# Mutational analysis of a minibinder against a dirigent-like protein

A loop methionine, flanked on the target's surface by aromatic and acidic side chains, marked the site examined here. The target was a dirigent-like protein from Streptomycetaceae, possibly a single domain of it, and the binder was a 73-residue miniprotein. All structures and outcomes were computed, and none was checked experimentally.

Target sequence: MIKAHSRGLGLRAASACAAAAMLAVGLGAATPAVAQDRGHGGHGRGEYTVAVALVEQPPVFGDPNSMKPGDVLLFEEPAVDPGDGHQIGDSLTRVQLLEGGSYLLDCTVRLADGNLVFSGGEEFAHMEHSTFAVTGGTERFSGAHGQVDITLTTINGAASDLLTFHLRR

Starting binder: EIALWAVFRMLRSIIRELKEEGDPPDKLSEKLKVGDSEYDIDLFKIDDGYEVKVTEKENGKKVSEFTFYLKLN

The predicted pose of the binder on its target:
């Protein structure tokens, strides 16, 4: 089902197929050594960039069909190398729904050599390109701050979010 | 009551498809049924994205509607 013409059925079928593809990607073995190569920022004054893709999963907690303000969804999603899709870590995300098409988000991306943490409020209108504040990191990323840009992408056929961290120490 | 996250995930899926097509259509319409509610999702092409209208119906009656601008890269 590759044609937009069966959008009602095709989109639902594509979502189901994407979920199956996510399960296959979720079985990928990530090695810590590969995860260590992702950080590359500006060489002057401690600026650097890290790119990671999160493979979309159903929530592990909460009802994605619930719309009450204050409702919470929790996600556990593989973190993969955006270039080849091999798993380099995972992520833990909380989404708290608000009224009027906005939400609060907290996310920890866990890589072999440290964690990156970001949070903030965003809106559905920005779903193709969202921005959050980087609130910290651990180990290699200790003292990290800056922002992350999130755009929609597909990695090896799996619906994913591309995270581009713009960091400073 | 409103399945906002399910609507959000459907819209994200539509956007991923639109980014791959290379010749995005002027109009798209989709439906999403969640429990007793049905959502009509209409996208209308504008200069740099889509105007999105989401209409919630319960038992065939319109109960809410919201519209927002969706910017494509």
């Amino acid at each position: 089902m590759i044609k937009a013409h069966s959008r009602g059925l095709g989109l639902r079928a594509a979502s189901a197929c994407a979920a199956a593809a996510m399960l296959a990607v979720g079985l990928g073995a990530a090695t810590p050594a590969v995860a260590q190569d992702r950080g590359h920022g500006g060489h002057g004054r401690g600026e650097y960039t890290v790119a990671v893709a999160l493979v979309e999963q159903p929530p592990v907690f909460g009802d994605p069909n619930s719309m009450k303000p204050g409702d919470v969804l929790l996600f556990e999603e593989p973190a993969v190398d955006p270039g080849d899709g091999h798993q380099i870590g995972d992520s833990l995300t909380r989404v708290q729904l608000l009224e009027g098409g906005s939400y609060l988000l907290d996310c920890t991306v866990r890589l072999a050599d440290g964690n990156l943490v970001f949070s903030g409020g965003e809106e559905f209108a920005h779903m193709e390109h969202s921005t959050f504040a980087v609130t910290g990191g651990t180990e290699r990323f200790s003292g990290a701050h800056g922002q992350v840009d999130i755009t929609l992408t597909t990695i090896n056929g799996a619906a994913s979010d591309l995270l581009t961290f713009h960091l400073r120490r | 009551e409103i399945a906002l996250w399910a609507v959000f995930r459907m819209l994200r899926s539509i956007i991923r498809e639109l980014k791959e097509e290379g010749d995005p259509p002027d109009k798209l319409s989709e439906k999403l049924k969640v429990g007793d509610s049905e959502y009509d999702i209409d996208l209308f092409k504008i200069d740099d994205g889509y105007e999105v209208k989401v209409t919630e119906k319960e038992n065939g009656k319109k109960v809410s509607e919201f519209t927002f601008y969706l910017k494509l890269n």

The binder's first helix lay across the site, with Trp5 and Phe8 against hydrophobic residues and Arg12 and Arg16 paired with acidic ones. Its fourth strand met the loop carrying that methionine, target Met127. Each candidate was made from, and compared with, the best design so far, termed the baseline. Residues belong to the binder unless assigned to the target.

## Arg12→His + Glu21→Asp + Lys31→Leu

With Arg12→His + Glu21→Asp + Lys31→Leu, predicted binding fell sharply, and the candidate was discarded. Helical Arg12 had formed salt bridges with target Glu56 and Asp161 while resting against target Met127 and Leu152. Glu21 and Lys31 had no consistent partners. No reliable binding pose emerged. Histidine, shorter than arginine and mostly uncharged, was the likeliest cause, although it was not tested alone.

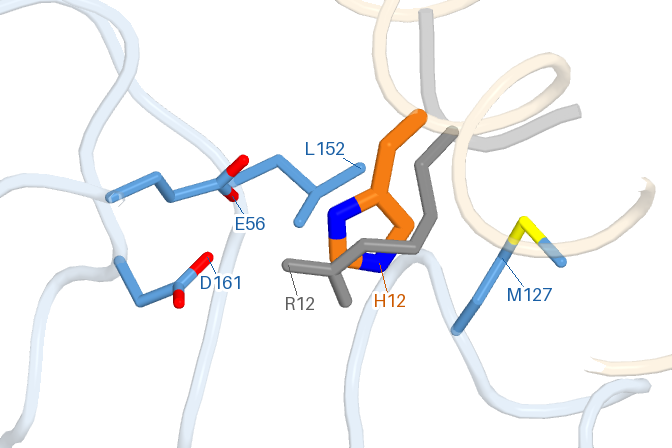
Arg12→His with target Glu56, Met127, Leu152 and Asp161; close-ups show the old side chain in gray, the new one in orange and target residues in blue. Here and below, any dashes link polar atoms that lie close in one sampled model; a bond that most other predictions lack is treated as absent in the text.

## Arg9→Met

The Arg9→Met variant had a higher predicted affinity and became the baseline. From the first helix, Arg9 had made salt bridges with target Glu56 and Glu77, hydrogen-bonded to the backbone of target Gln57 and touched target Phe75. Methionine kept only a packing contact with target Glu56, and the binder shifted. The contacts did not explain the gain, though removing a charge may have lowered the cost of stripping water from the interface.

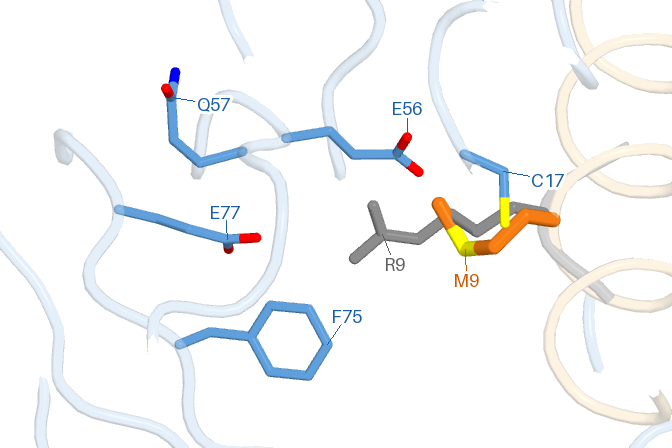
Arg9→Met with target Glu56, Gln57, Phe75 and Glu77.

## Phe68→Lys

For predicted binding, Phe68→Lys was neutral, and it was not retained. On the fourth strand, phenylalanine had lain against target Ala125 and Met127. In an altered pose, lysine instead hydrogen-bonded to the backbone of target Gly100, which may have offset the lost packing.

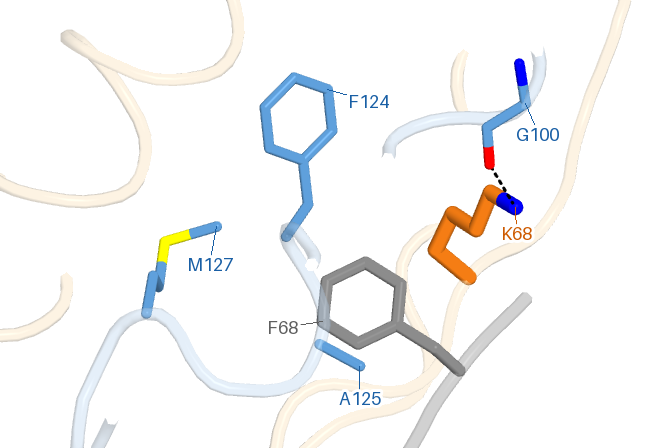
Phe68→Lys with target Gly100, Phe124, Ala125 and Met127.

## Leu32→Met

With Leu32→Met, computed binding stayed level, and leucine was kept. The pose moved, but neither side chain at this first-strand position engaged the target consistently, in keeping with a conservative exchange away from the contact surface.

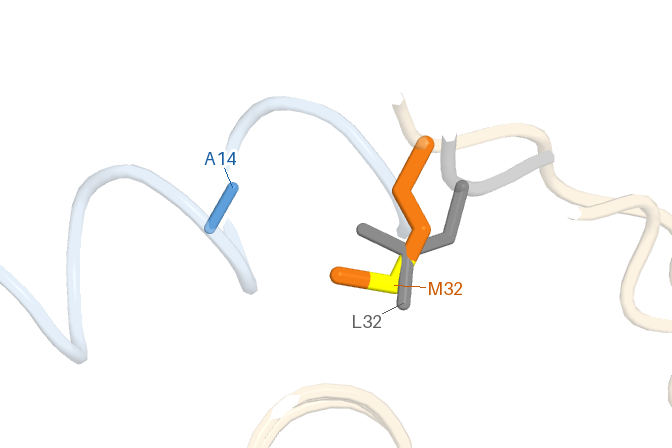
Leu32→Met with target Ala14.

## Arg12→Glu

The modelled affinity of Arg12→Glu was far below the baseline's, and the mutation was rejected. The complex no longer adopted a dependable pose. Glutamate put a negative charge where arginine had paired with target Glu56 and Asp161, presumably turning attraction into repulsion, and offered less chain to lay against target Met127 and Leu152. Changing position 12 alone was thus enough to disrupt the predicted interface.

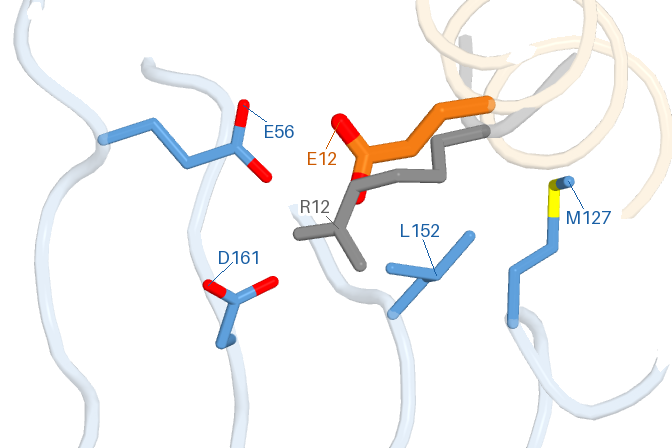
Arg12→Glu with target Glu56, Met127, Leu152 and Asp161.

## Ala6→Lys + Glu20→Lys

In terms of predicted binding, Ala6→Lys + Glu20→Lys was neutral, and the baseline stood. Near the start of the helix, Ala6 had only grazed target Pro64 and Asn65, whereas lysine packed against the asparagine. At the other end, Lys20 lost the hydrogen bond from glutamate to target Thr154. The binder also shifted, separating Leu4 from target Phe124 and Trp5 from target Val95. Gains and losses may have cancelled.

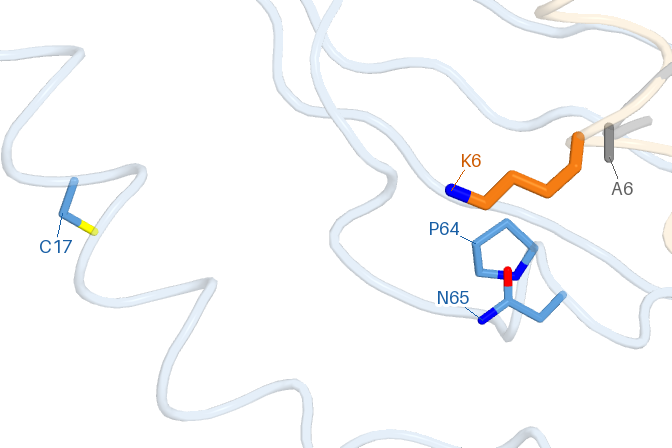
Ala6→Lys with target Pro64 and Asn65.

## Lys71→Ile

After Lys71→Ile, predicted binding held steady, and the candidate was set aside. On the fourth strand, lysine had merely brushed target Glu128, and isoleucine made similarly faint contact with target Ala125, His126 and Glu128. With a change in pose, Glu17 reached target Arg12 and Glu20 lost its hydrogen bond to target Thr154. The lysine's charge apparently contributed little.

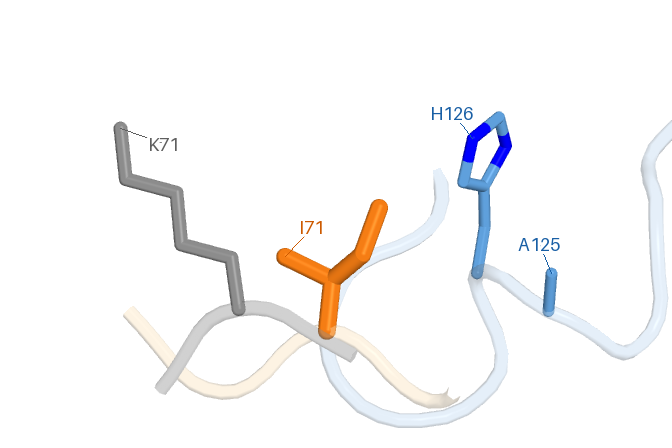
Lys71→Ile with target Ala125 and His126.

## Leu70→Val

Leu70→Val raised the computed affinity and was carried forward. Both side chains packed against target Met127 from the fourth strand, so the contacts gave no direct explanation. The pose did shift. Valine is shorter and, being β-branched, well suited to strands, which may have let this strand sit more comfortably against the target loop.

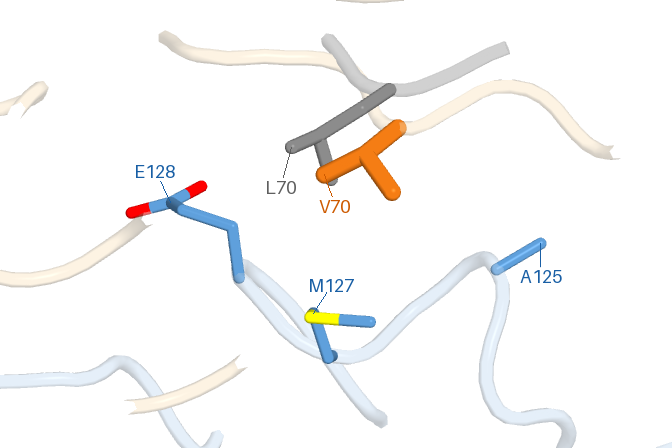
Leu70→Val with target Ala125, Met127 and Glu128.

## Ala3→Asn + Thr55→Ile

For modelled binding, Ala3→Asn + Thr55→Ile was beneficial, and both mutations entered the baseline. In the N-terminal loop, alanine had scarcely reached target Asn65, whereas asparagine hydrogen-bonded to the backbone of target Pro64 and Asn65. Position 55, on the third strand, had no regular target contact in either form.

Elsewhere, Ile2 lost its contacts with target Ser66 and Met67, Trp5 exchanged target Tyr103 for Phe75, and Phe66 met target Gly100. The asparagine's hydrogen bonds offered a plausible explanation, but an effect of isoleucine on the binder's own fold could not be excluded.

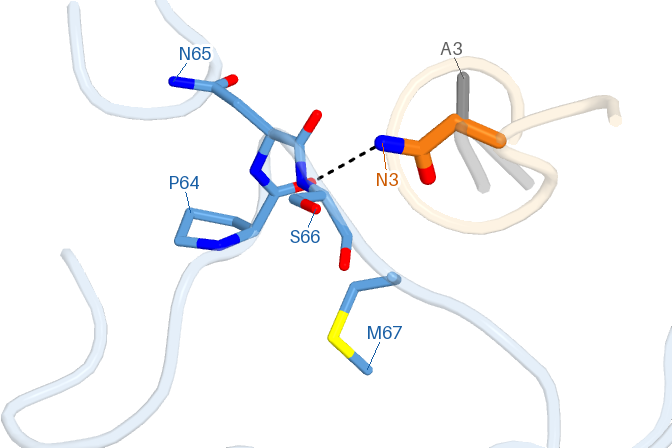
Ala3→Asn with target Pro64, Asn65, Ser66 and Met67.

## Pro24→Tyr + Tyr69→Pro

With Pro24→Tyr + Tyr69→Pro, predicted binding rose, and the pair was adopted. Loop position 24 had no stable partner before or after, and position 69 on the fourth strand remained in marginal contact with target Ala125. Arg16 gained packing against target Thr153, while Trp5 lost target Phe75. These small changes did not account for the result. Moving a proline can alter backbone flexibility, so the effect may have been indirect.

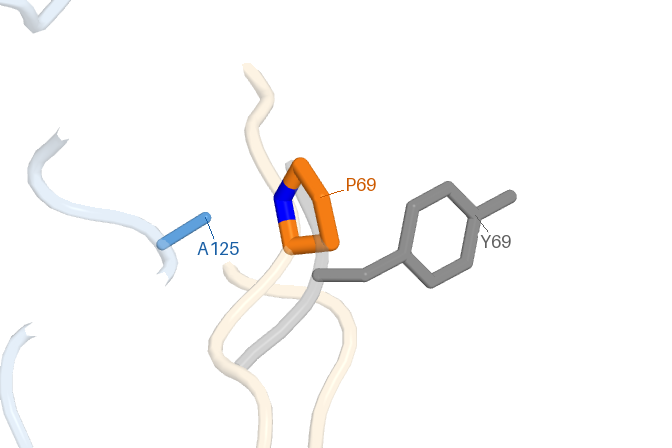
Tyr69→Pro with target Ala125.

## Trp5→Asn + Glu17→Trp

The Trp5→Asn + Glu17→Trp variant had a much lower predicted affinity and was dropped. The indole of Trp5 had lain among target Pro64, Met67, Leu73 and Val95, of which asparagine reached only the proline. Further along the helix, Glu17 had skimmed target Arg7, Leu11 and Arg12, and tryptophan found no lasting partner there.

The binder moved, bringing Ile15 onto target Met127 but breaking the Asn3 hydrogen bonds and the contact of Leu4 with target Phe124. Leaving a hydrophobic patch to a small polar side chain probably dominated the loss, though the mutations were not separated.

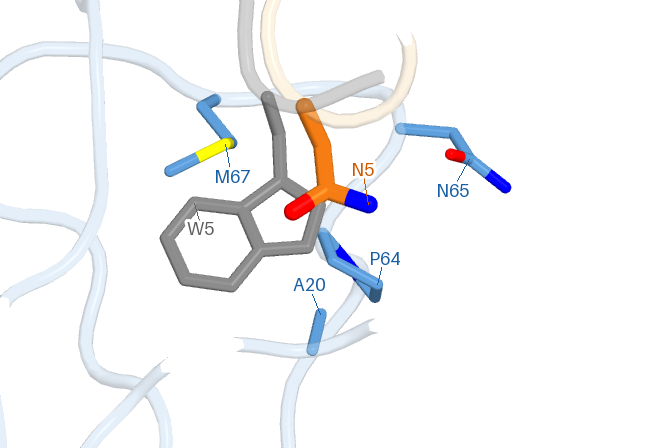
Trp5→Asn with target Pro64, Asn65 and Met67, the old binder laid onto the new pose.

## Phe68→Met + Lys71→Ile + Asn73→Ser

As far as computed binding went, Phe68→Met + Lys71→Ile + Asn73→Ser was beneficial, and this candidate became the baseline. Phe68 had by then come to rest on target Phe124, and the more flexible methionine reached target Ala125 as well. Position 71 kept a main-chain hydrogen bond with target Ala125, an interaction available to either residue. The C-terminal residue traded a glancing contact with target Glu128 for one with target His129, and Trp5 regained target Phe75.

Lys71→Ile had been neutral on an earlier baseline, which hinted at a role for the other mutations or the changed context, but none could be credited individually.

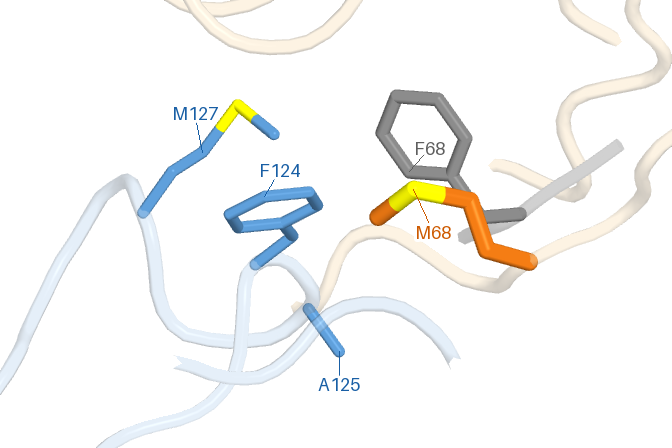
Phe68→Met with target Phe124, Ala125 and Met127.

## Met9→Gln + Met10→Ile

With Met9→Gln + Met10→Ile, predicted binding was essentially unchanged, and both methionines stayed. In this baseline, helical Met9 and Met10 only grazed target Glu56 and Arg12, respectively, and their replacements made no sustained contact. Tolerance of glutamine suggested that the earlier gain at position 9 owed more to removing arginine than to anything specific to methionine.

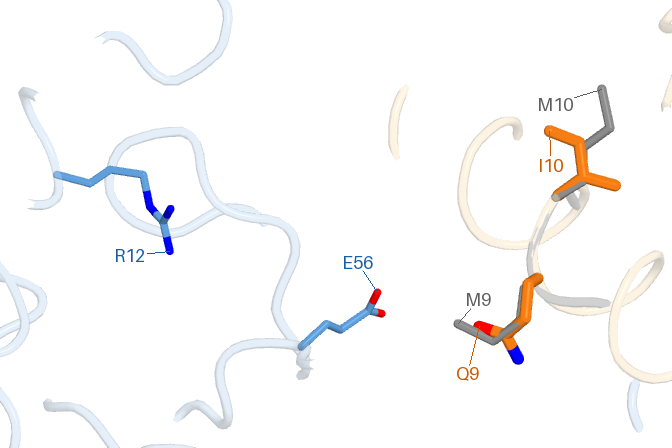
Met9→Gln + Met10→Ile with target Arg12 and Glu56.

## Phe8→Met + Asp23→Glu

The modelled affinity of Phe8→Met + Asp23→Glu was about that of the baseline, which was retained. From the helix, Phe8 had spanned target Tyr103, Phe124 and Met127, whereas methionine touched only target Phe124. Loop residue 23 lost its contact with target Lys3, and Arg16 lost its packing against target Thr153. Despite these losses, a flexible hydrophobic side chain seemed adequate at position 8.

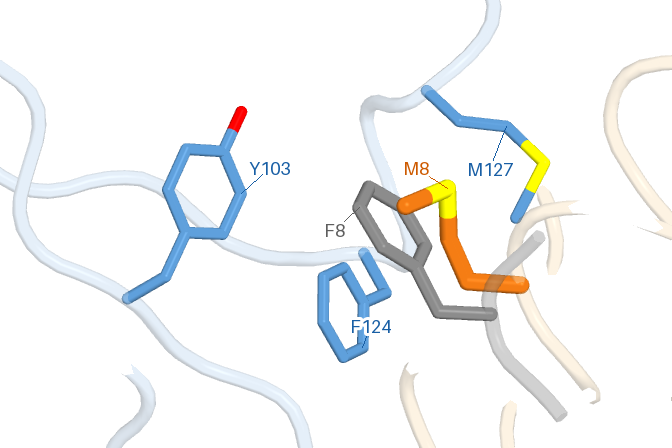
Phe8→Met with target Tyr103, Phe124 and Met127.

## Glu20→Tyr

For predicted binding, Glu20→Tyr was neutral, and it was not taken forward. At the end of the helix, glutamate had packed against and hydrogen-bonded to target Thr154, while tyrosine held no persistent contact. Together with the earlier lysine variant, this suggested a dispensable hydrogen bond, perhaps because water competes effectively at the edge of an interface.

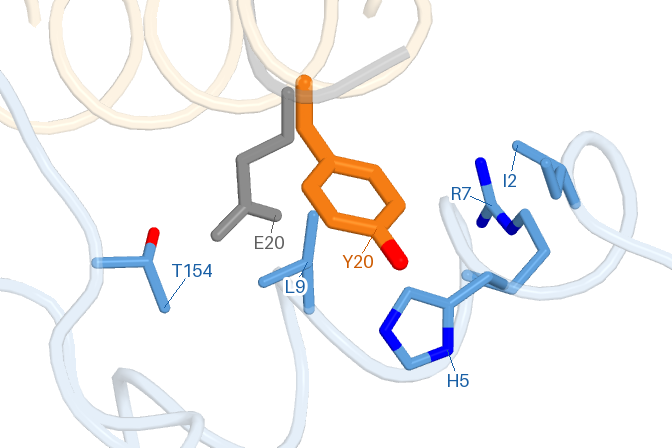
Glu20→Tyr with target His5, Arg7, Leu9 and Thr154.

## Glu30→Arg + Pro69→Ala + Val70→Leu

With Glu30→Arg + Pro69→Ala + Val70→Leu, computed binding declined, and the baseline was kept. On the first strand, Glu30 had formed a salt bridge with target Arg12, which the like-charged arginine could not replace. Positions 69 and 70 kept their contacts with target Ala125 and Met127, respectively.

In the shifted pose, Asn3 gained contacts with target Asn65 and Ile15 with target Met127. However, Asn3 lost target Pro64, Trp5 lost target Val95 and Phe8 lost target Tyr103. Both the charge reversal and the undoing of the favorable Leu70→Val could have contributed.

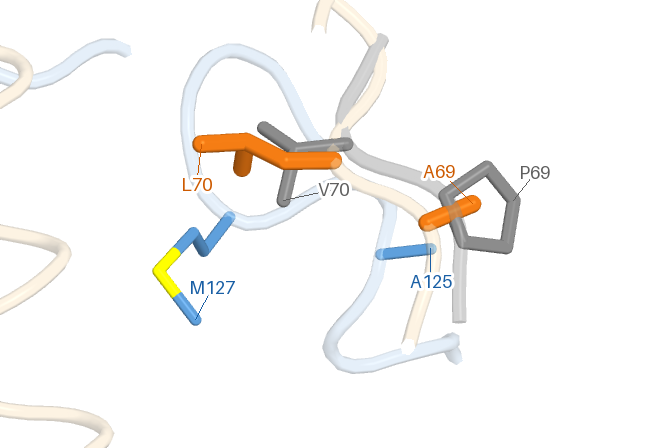
Pro69→Ala + Val70→Leu with target Ala125 and Met127.

## Arg12→Trp + Asp23→Trp

The Arg12→Trp + Asp23→Trp variant showed far lower predicted affinity and was rejected. Trp12 still lay against target Met127 and Leu152 and also reached target Phe124, but it could not form salt bridges with target Glu56 and Asp161. Position 23 lost target Lys3. As the binder shifted, Phe8 left target Tyr103 and Met127, and Asn3 packed against target Asn65 but lost its hydrogen bond to target Pro64.

Loss of the target Lys3 contact had been tolerated earlier, which pointed to position 12. Hydrophobic packing apparently could not substitute for its positive charge.

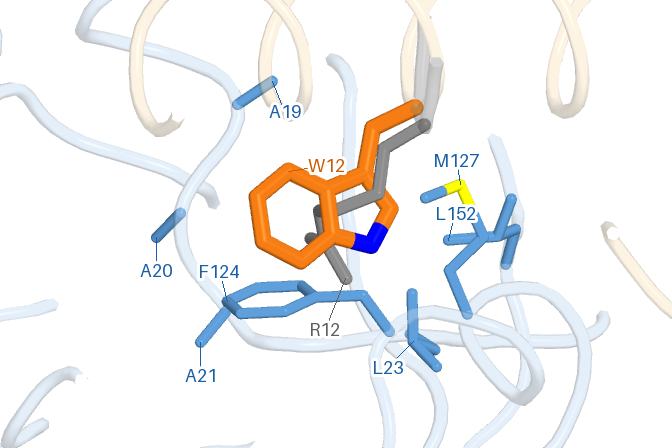
Arg12→Trp with target Phe124, Met127 and Leu152.

## Ser13→Thr

In terms of modelled binding, Ser13→Thr was neutral, and serine remained. This helix position went from brushing target Leu11 to packing against target Ala13. The added methyl group probably covered too little surface to matter.

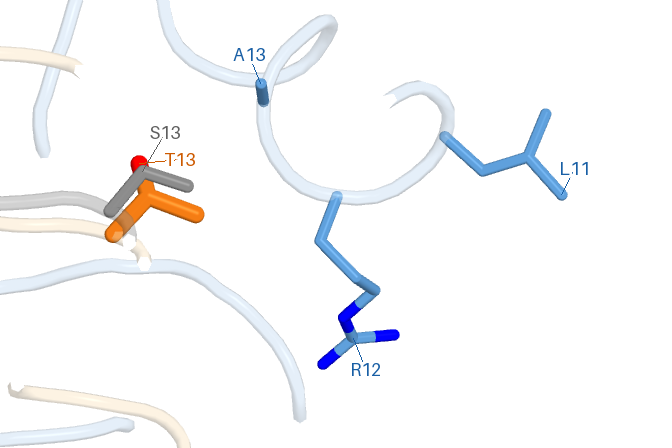
Ser13→Thr with target Leu11, Arg12 and Ala13.

## Final design

The best design was the baseline established by Phe68→Met + Lys71→Ile + Asn73→Ser. It also carried Ala3→Asn, Arg9→Met, Pro24→Tyr, Thr55→Ile, Tyr69→Pro and Leu70→Val. Its predicted binding far exceeded that of the starting design, and its interface was modelled with confidence.

Final binder: EINLWAVFMMLRSIIRELKEEGDYPDKLSEKLKVGDSEYDIDLFKIDDGYEVKVIEKENGKKVSEFTMPVILS

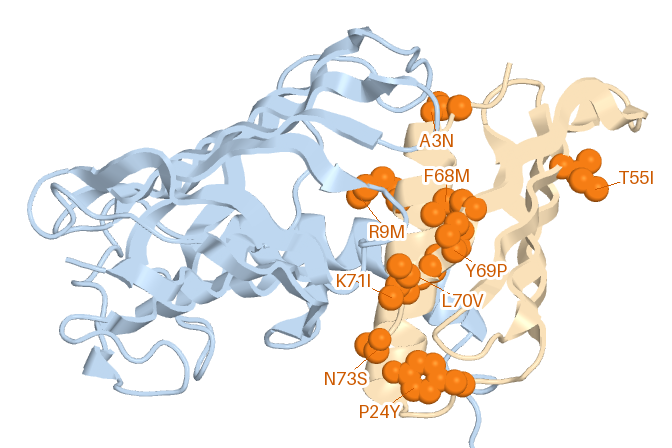
The final complex, with the target in pale blue, the binder in pale orange and side chains that differ from the start as orange spheres.

## Features favored by the predictions

Above all, the predictions favored arginine at position 12, pairing with target Glu56 and Asp161 while packing against target Met127 and Leu152. Arg16 shared those acidic partners and Lys19 paired with target Glu128, although neither was mutated. Further positive charge was not necessarily useful, since methionine outperformed arginine at position 9.

The hydrophobic part of the site appeared to need a large nonpolar residue at position 5, where tryptophan covered target Pro64, Met67, Leu73, Phe75 and Val95. Phenylalanine or methionine served at position 8 beside target Phe124. On the fourth strand, valine was preferred to leucine at position 70 against target Met127. Asn3, bonded to the target backbone, and Met68 each arrived in favorable combinations, while positions 13, 20 and 32 tolerated the substitutions tried.

The changes to avoid were replacing Arg12 with an acidic or uncharged residue and, on evidence from combined mutations only, putting a small polar residue at position 5 or a positive charge at position 30, opposite target Arg12.